# Mutating a minibinder against a Pseudoalteromonas YecA family protein

Target sequence: MIEFNQADKLALANWLASDEMNKVAMPLAQLEGFLFALVAAPSPIIEDVWVSQALGEKSAELADDKLFALMAFHNDVSEQVFEHGYNLPSRIEIVSPNSANLASNSELHLWAHGFALGIAHYIEPIVSSTQLNSELSEALGMALGYLCFFADLSNDANLCGDVLELITSFAEGYAELIEACVLDAGLVVDEDDGDFA

Starting binder: SGLSSSEVVKEIVKEMKELAEELEEEGASPEEIEEELDEVIEDFVEEYGDDFSDLEIVLMVIIFKLAKESLILKAKAAQ

Predicted structure:
């Protein structure tokens, strides 16, 4: 039983990078960071919403086999986060020297950009909560800062080494940290519309 | 400095949320809200840039930009 193998992943990557898609769709590394953020969300993000964000206007005419590939990739990311322990260097390429990761075609940059886009769906009520204790608030701030650092190509390249020392650990612990923050902040999920405040 | 970075983050994000809500009630567009939130982030850097290390400032600004994008996404959904 093969759910999502390397050939499937390569086919998805090539399609996203194709002339048809590449002007509107997230590249695979960006899609992975995006889905990593979404699987950690306190409430599930509706498929139509995230598929539209991932593909732009091309989501309107999506073939069934492409939708299946996207959902299979989503499940693969979820399994890494919740069943295997997310290991960022095994998912995307991190290059040398450290500052080369601050480049528009770097997989780490793309991943961090996708992650930033994904957490926008849920992060503001958590970071602004006055009920969140100081230890969790500091851990959250560090995790968000380290995981998003490479998303902005204008960030100071001299800081790349400091960020790279811990980014893998923050990625591994992110979903559990979000769960802990939501519980400590006393945030309630409205099941009727998924509104989160 | 004696300021906690996490406490400053909470205060600035709270200011951003309150400003976005006020602007939404006044009928501001998401683009107008984003412009005002960018000014809050710029003012933060001017005011606190010497109170924290370079790394701390970069991490805090990242958090403010994330909060901004979350608030803009919410504002777009409300239209």
């Amino acid at each position: 039983m093969i759910e999502f193998n390397q050939a499937d992943k390569l086919a998805l990557a090539n399609w996203l990078a194709s002339d048809e898609m590449n002007k509107v769709a997230m590249p695979l590394a960006q899609l992975e960071g995006f889905l990593f953020a979404l699987v950690a969300a306190p409430s599930p993000i509706i498929e139509d919403v995230w598929v539209s964000q991932a593909l732009g206007e091309k989501s309107a005419e999506l073939a069934d086999d492409k939708l299946f590939a996207l959902m299979a990739f989503h499940n693969d990311v979820s399994e890494q986060v919740f069943e295997h322990g997310y290991n960022l260097p095994s998912r995307i390429e991190i290059v040398s020297p450290n500052s080369a990761n601050l480049a528009s075609n770097s997989e780490l940059h793309l991943w961090a950009h996708g992650f930033a886009l994904g957490i926008a769906h849920y992060i503001e009520p958590i970071v602004s909560s006055t009920q969140l204790n100081s230890e969790l608030s500091e851990a959250l701030g560090m995790a968000l800062g380290y995981l998003c650092f490479f998303a902005d190509l204008s960030n100071d390249a001299n800081l790349c080494g400091d960020v790279l020392e811990l980014i893998t650990s923050f990625a591994e612990g992110y979903a559990e940290l979000i769960e802990a923050c939501v519980l400590d902040a006393g945030l309630v999920v409205d099941e009727d519309d998924g509104d989160f405040a | 400095s004696g300021l906690s970075s996490s406490e400053v983050v909470k205060e600035i994000v709270k200011e951003m949320k309150e400003l976005a809500e006020e602007l939404e009630e006044e009928g501001a567009s998401p683009e107008e809200i984003e412009e005002e939130l960018d000014e809050v982030i710029e003012d933060f850097v001017e005011e606190y840039g010497d109170d924290f290390s370079d790394l701390e400032i970069v991490l805090m600004v990242i958090i403010f930009k994330l909060a901004k994008e979350s608030l803009i996404l919410k504002a777009k959904a409300a239209q």

All structures and outcomes here are computed predictions, not laboratory measurements.

## L to Y at position 55, L to E at position 71

Compared with the starting binder, our first reference, are these mutations good or bad for predicted binding?

Result: Very bad. In the reference, binder L55 rests against target L159, and binder L71 against target E124. The variant cannot be placed reliably on the target. Repulsion between the new glutamate and E124 is plausible, but tyrosine's bulk could also contribute.

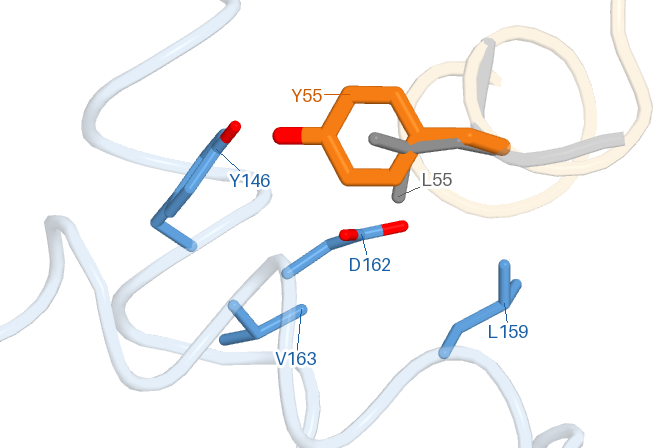
L to Y at position 55, overlaid on the reference pose, with the old side chain gray, the new one orange, and target Y146, L159, D162 and V163 blue. Throughout, dashed lines are the polar contacts of just the one model drawn; only those that persist from model to model count as bonds in the text.

## S to H at position 6

Is this mutation enhancing, neutral or detrimental for predicted affinity?

Result: Neutral, so the reference stays. On the binder's first helix, S6 touches target S137 and E138, whereas histidine touches S134 and S137, apparently an even trade.

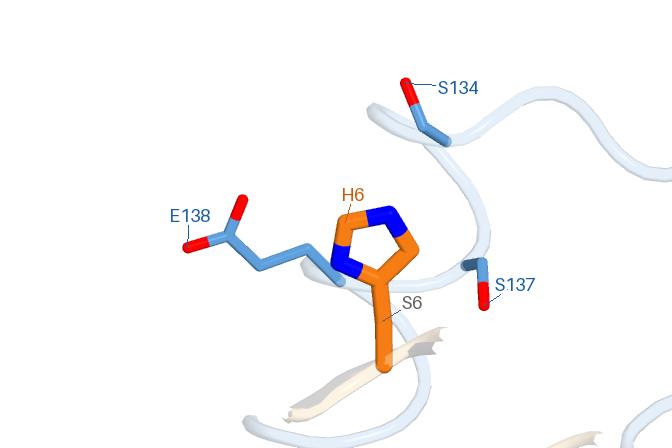
S to H at position 6, with target S134, S137 and E138.

## I to P at position 63, L to H at position 66

Does modelled binding survive this pair intact?

Result: No, it weakens sharply, leaving no dependable pose. On the binder's third helix, I63 normally meets target V127 and G141, while L66 nestles among target A116, I119, L144 and C148. Proline probably disrupts the helix, and polar histidine likely suits that hydrophobic pocket poorly.

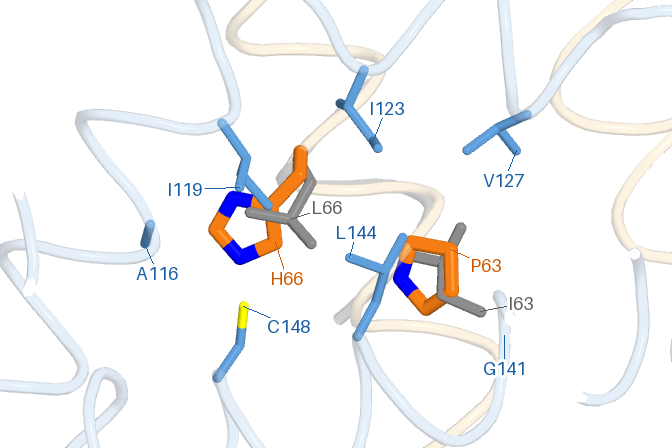
I to P at position 63 and L to H at position 66, with target residues including I119, V127, G141 and L144.

## A to V at position 75

Is this mutation good or bad for predicted binding?

Result: Good, and the variant becomes the reference. Neither alanine nor valine, near the end of the binder's third helix, keeps a consistent contact with the target, so contacts do not explain the gain.

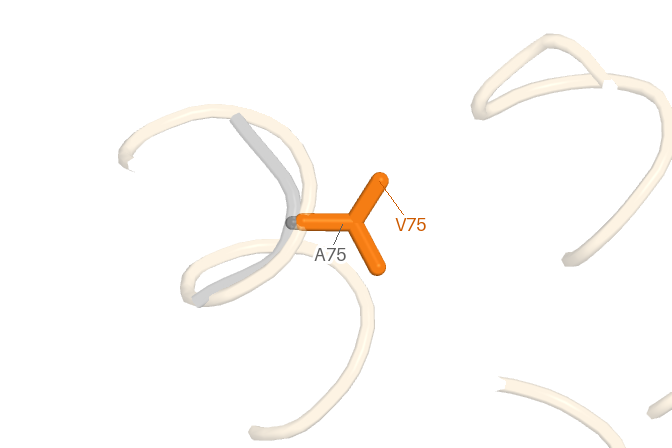
A to V at position 75, with no target residue near enough to draw.

## E to V at position 69

How does this mutation affect computed affinity: is it enhancing, neutral or detrimental?

Result: Strongly detrimental. Binder E69 only grazes target A120, yet with valine the binder has no reliable placement. So slight a contact does not account for the loss.

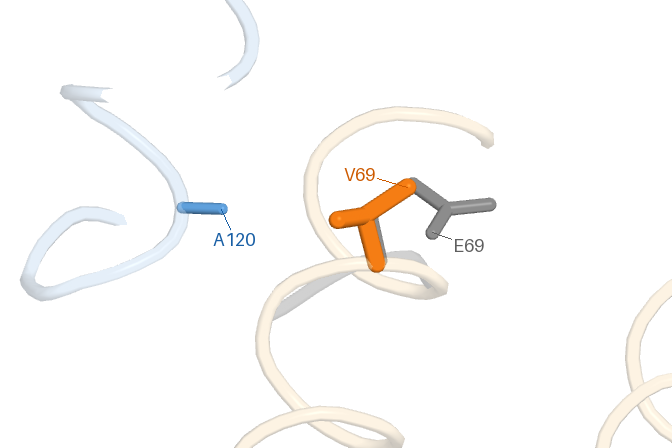
E to V at position 69, with target A120.

## V to L at position 13, A to Y at position 67

Does predicted binding come through these mutations intact?

Result: No, it weakens. Binder V13 touches target V127 and S128, while leaine's longer chain keeps only V127. Binder A67 just brushes target E124, whereas tyrosine lies against E124, V127 and S128. Binder S70 also loses its hydrogen bonds to the backbone of target A120 and E124, suggesting that the added bulk displaces the third helix.

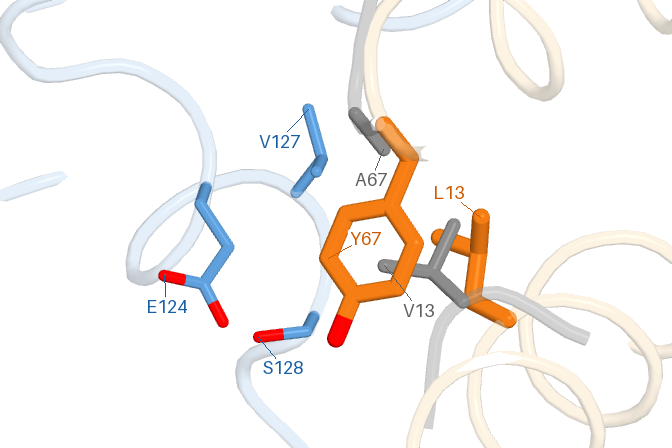
V to L at position 13 and A to Y at position 67, with target E124, V127 and S128.

## L to F at position 66, E to H at position 69

Is this pair good or bad for modelled binding?

Result: Very bad, with no trustworthy pose. Phenylalanine may be too large for the pocket that binder L66 fills beside target I119 and L144. However, replacing binder E69, which skims target A120, can be harmful alone, so either mutation could be responsible.

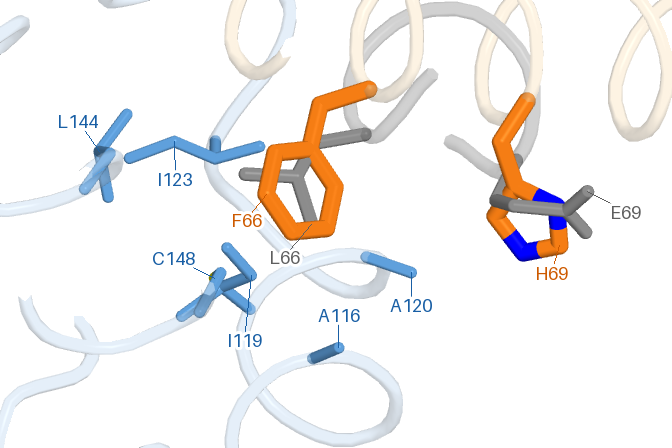
L to F at position 66 and E to H at position 69, with target residues including I119, A120 and L144.

## K to R at position 10

Is the expected effect on affinity enhancing, neutral or detrimental?

Result: Neutral, and the reference keeps lysine. Binder K10 hydrogen-bonds to the backbone of target L132. Arginine instead lies along target S128, S129 and T130, which may compensate for the lost bond.

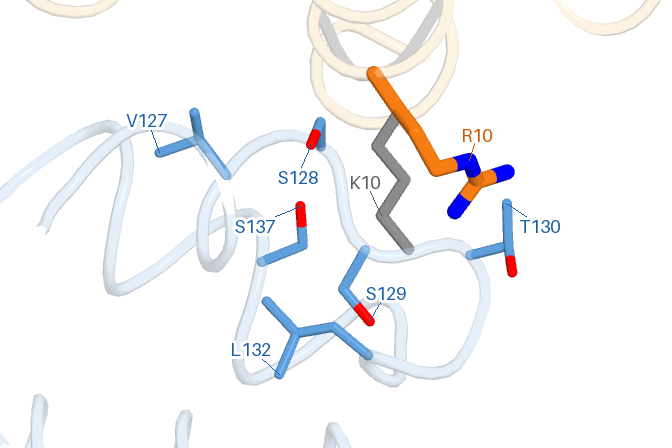
K to R at position 10, with target residues including S128, S129, T130 and L132.

## L to P at position 66

Does predicted binding survive this mutation intact?

Result: No, it weakens greatly. Proline keeps binder L66's contact with target I119 but loses A116, L144 and C148. Although binder I63 now reaches target L144, an underfilled pocket and a strained helix probably outweigh that.

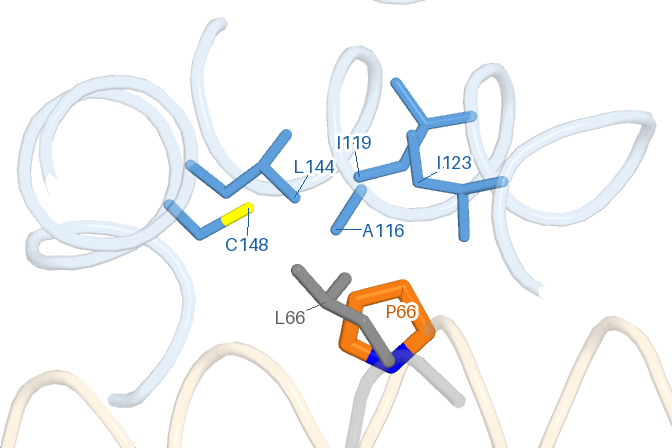
L to P at position 66, with target A116, I119, I123, L144 and C148.

## L to I at position 66, L to E at position 71

Are these mutations good or bad for computed binding?

Result: Very bad. Isoleucine, which branches closer to the backbone than leucine, retains target I119 and C148 but loses A116 and L144. Binder E71 puts a negative charge beside target E124, where leucine offers an uncharged surface. Both changes plausibly hurt, and binder S70 also loses its hydrogen bond to E124's backbone.

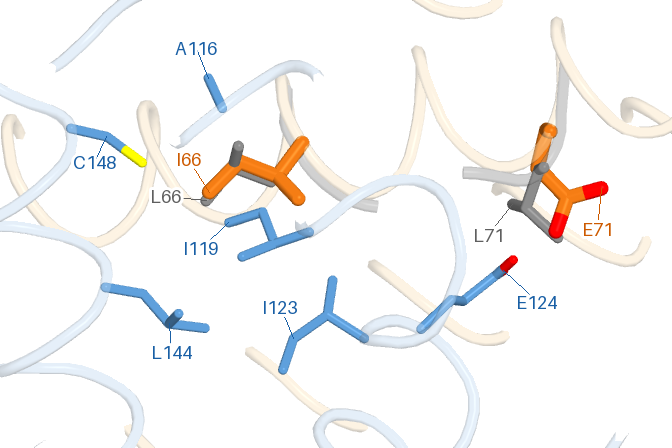
L to I at position 66 and L to E at position 71, with target residues including I119, E124 and C148.

## V to H at position 58, L to I at position 66

Is this pair enhancing, neutral or detrimental for modelled affinity?

Result: Strongly detrimental, and the variant's placement is uncertain. Binder V58 normally sits against target F149 and L159, a greasy patch that may disfavor histidine. Isoleucine may again fit binder L66's pocket poorly, and the effects cannot be separated.

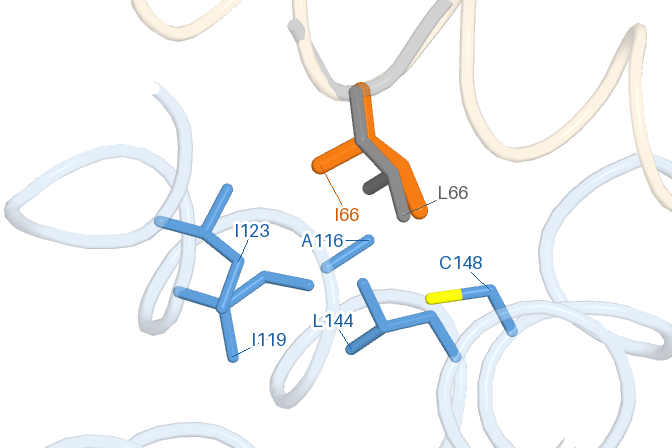
L to I at position 66, with target A116, I119, I123, L144 and C148.

## V to M at position 13, S to D at position 70

Does predicted binding withstand these mutations?

Result: No, it falls steeply, and no reliable complex emerges. Binder S70 hydrogen-bonds to the backbone of target A120 and E124. Aspartate lacks serine's donor hydroxyl and may repel E124, while methionine may crowd target V127 and S128, where binder V13 fits.

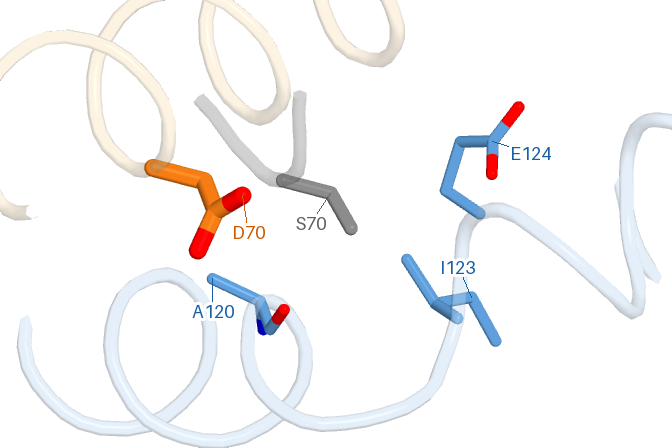
S to D at position 70, with target A120, I123 and E124.

## I to D at position 62

Is this mutation expected to be good or bad for binding?

Result: Very bad. Binder I62 covers target G145, C148 and F149. Aspartate gives up that packing and sits near the likewise negative target D152, which together probably explain the loss. The hydrogen bond from binder S70 to target E124's backbone also disappears.

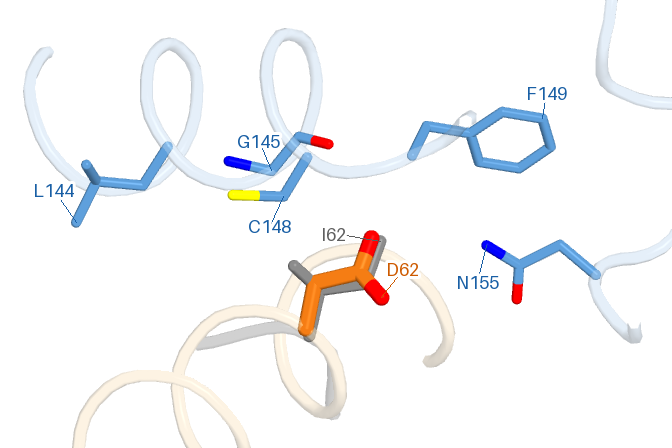
I to D at position 62, with target L144, G145, C148, F149 and N155.

## L to F at position 59, E to Q at position 69

Are these mutations enhancing, neutral or detrimental for predicted affinity?

Result: Strongly enhancing, and both join V75 in the new reference. Binder F59 keeps leucine's contacts with target G145 and Y146 and adds M142, while binder I63 gains target L144. Binder Q69 skims target A120, as glutamate does, and now A116 too. Glycine's lack of a side chain may leave room for the aromatic ring, but neither mutation is tested alone.

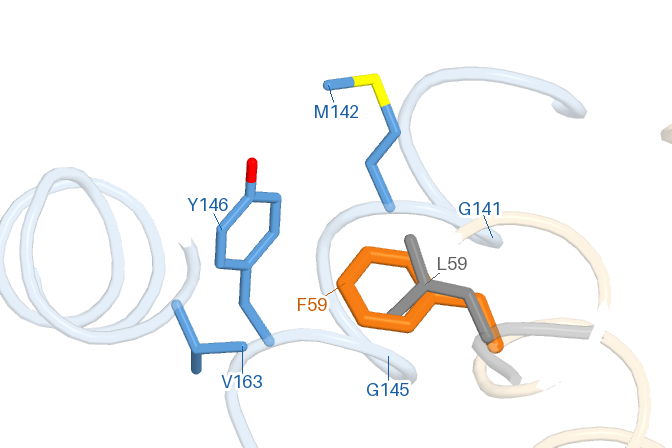
L to F at position 59, with target G141, M142, G145, Y146 and V163.

## V to K at position 13

Does computed binding survive this mutation intact?

Result: No, it weakens severely, with no convincing pose. Binder V13 presents a compact nonpolar surface to target V127 and S128. A long, charged lysine is probably costly to bury there.

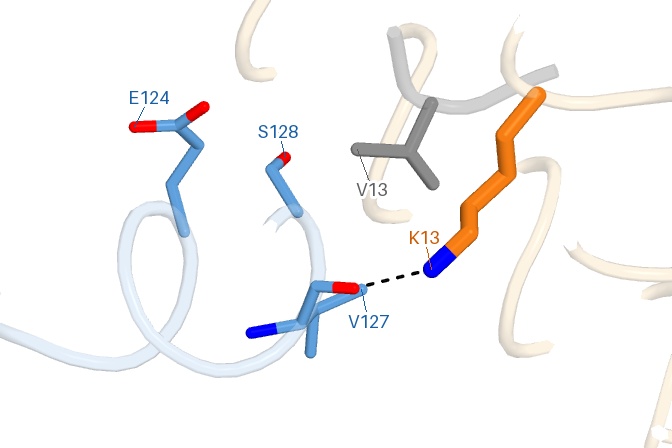
V to K at position 13, with target E124, V127 and S128.

## I to L at position 63, S to F at position 70

Is this pair good or bad for predicted binding?

Result: Very bad. Binder L63 keeps target G141 and L144 but loses V127. Binder F70 leans on target E124 and P125, without serine's hydrogen bonds to the target backbone. Binder S6, K10 and V13 also lose contacts, suggesting a shift that extends to the first helix.

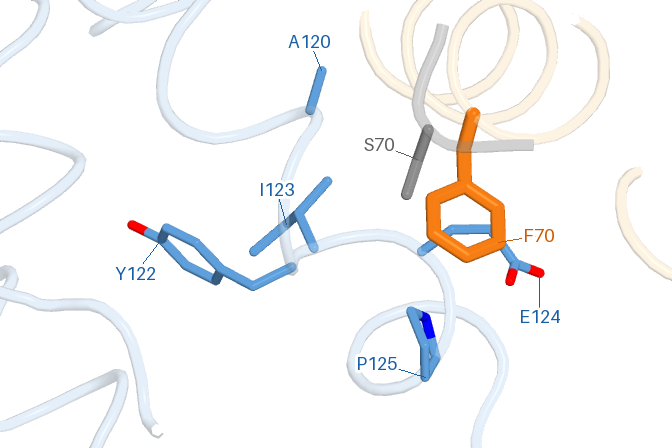
S to F at position 70, with target A120, Y122, I123, E124 and P125.

## F to L at position 64, A to V at position 67

Is the modelled effect on affinity enhancing, neutral or detrimental?

Result: Enhancing, and the variant becomes the reference. Binder position 64 has no lasting target contact with either residue. Binder V67 settles against target V127, whereas alanine only brushes E124, so modest extra bulk may help, though its effect is not isolated.

Other changes are mixed. Binder K17 gains a salt bridge to target E124, and binder K10 trades hydrogen bonds with target L132 and S137 for the backbone of S129. Binder S6 loses its packing against target S137, and binder D54 approaches the similarly charged target D156.

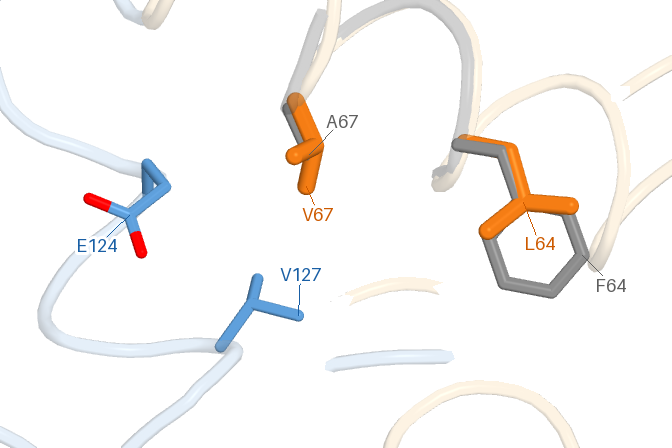
F to L at position 64 and A to V at position 67, with target E124 and V127.

## The mutations carried forward

This last reference is the best design overall. It carries F59, L64, V67, Q69 and V75, and is predicted to bind far better than the starting binder, with a confidently modelled interface.

Final binder: SGLSSSEVVKEIVKEMKELAEELEEEGASPEEIEEELDEVIEDFVEEYGDDFSDLEIVFMVIILKLVKQSLILKVKAAQ

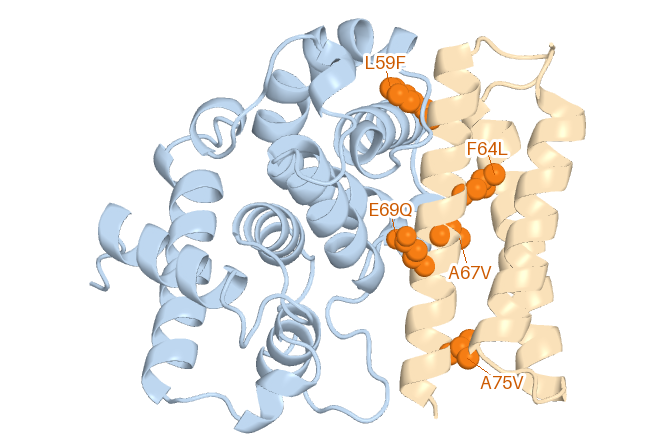
The final complex, with the target pale blue, the binder pale orange, and side chains that differ from the start as orange spheres.

## What this target wants from a binder

The predictions favor a hydrophobic face on the binder's third helix. Binder L55 and V58 cover target L159, I62 covers target G145, C148 and F149, and I63 reaches target V127 and L144. Binder L66 fills the pocket between target A116, I119, L144 and C148, and every variant replacing it fares far worse. Aromatic F59 and compact V67 are favored on the binder, each alongside a partner mutation, and V75 helps for reasons the contacts do not show.

Around this face, the predictions favor a small hydrogen-bond donor at binder position 70, a compact nonpolar residue at 13, and glutamate or glutamine at 69. Binder lysines complement the target's acids, with K65 meeting target D152, and K17 and K74 meeting target E124. Binder positions 6 and 10 tolerate histidine and arginine, respectively.

The predictions argue against proline in the contact helix, aspartate at binder position 62, lysine at 13 and valine at 69. Acids at 70 or 71 and large rings at 67 or 70 also appear unfavorable, although that evidence comes only from paired mutations.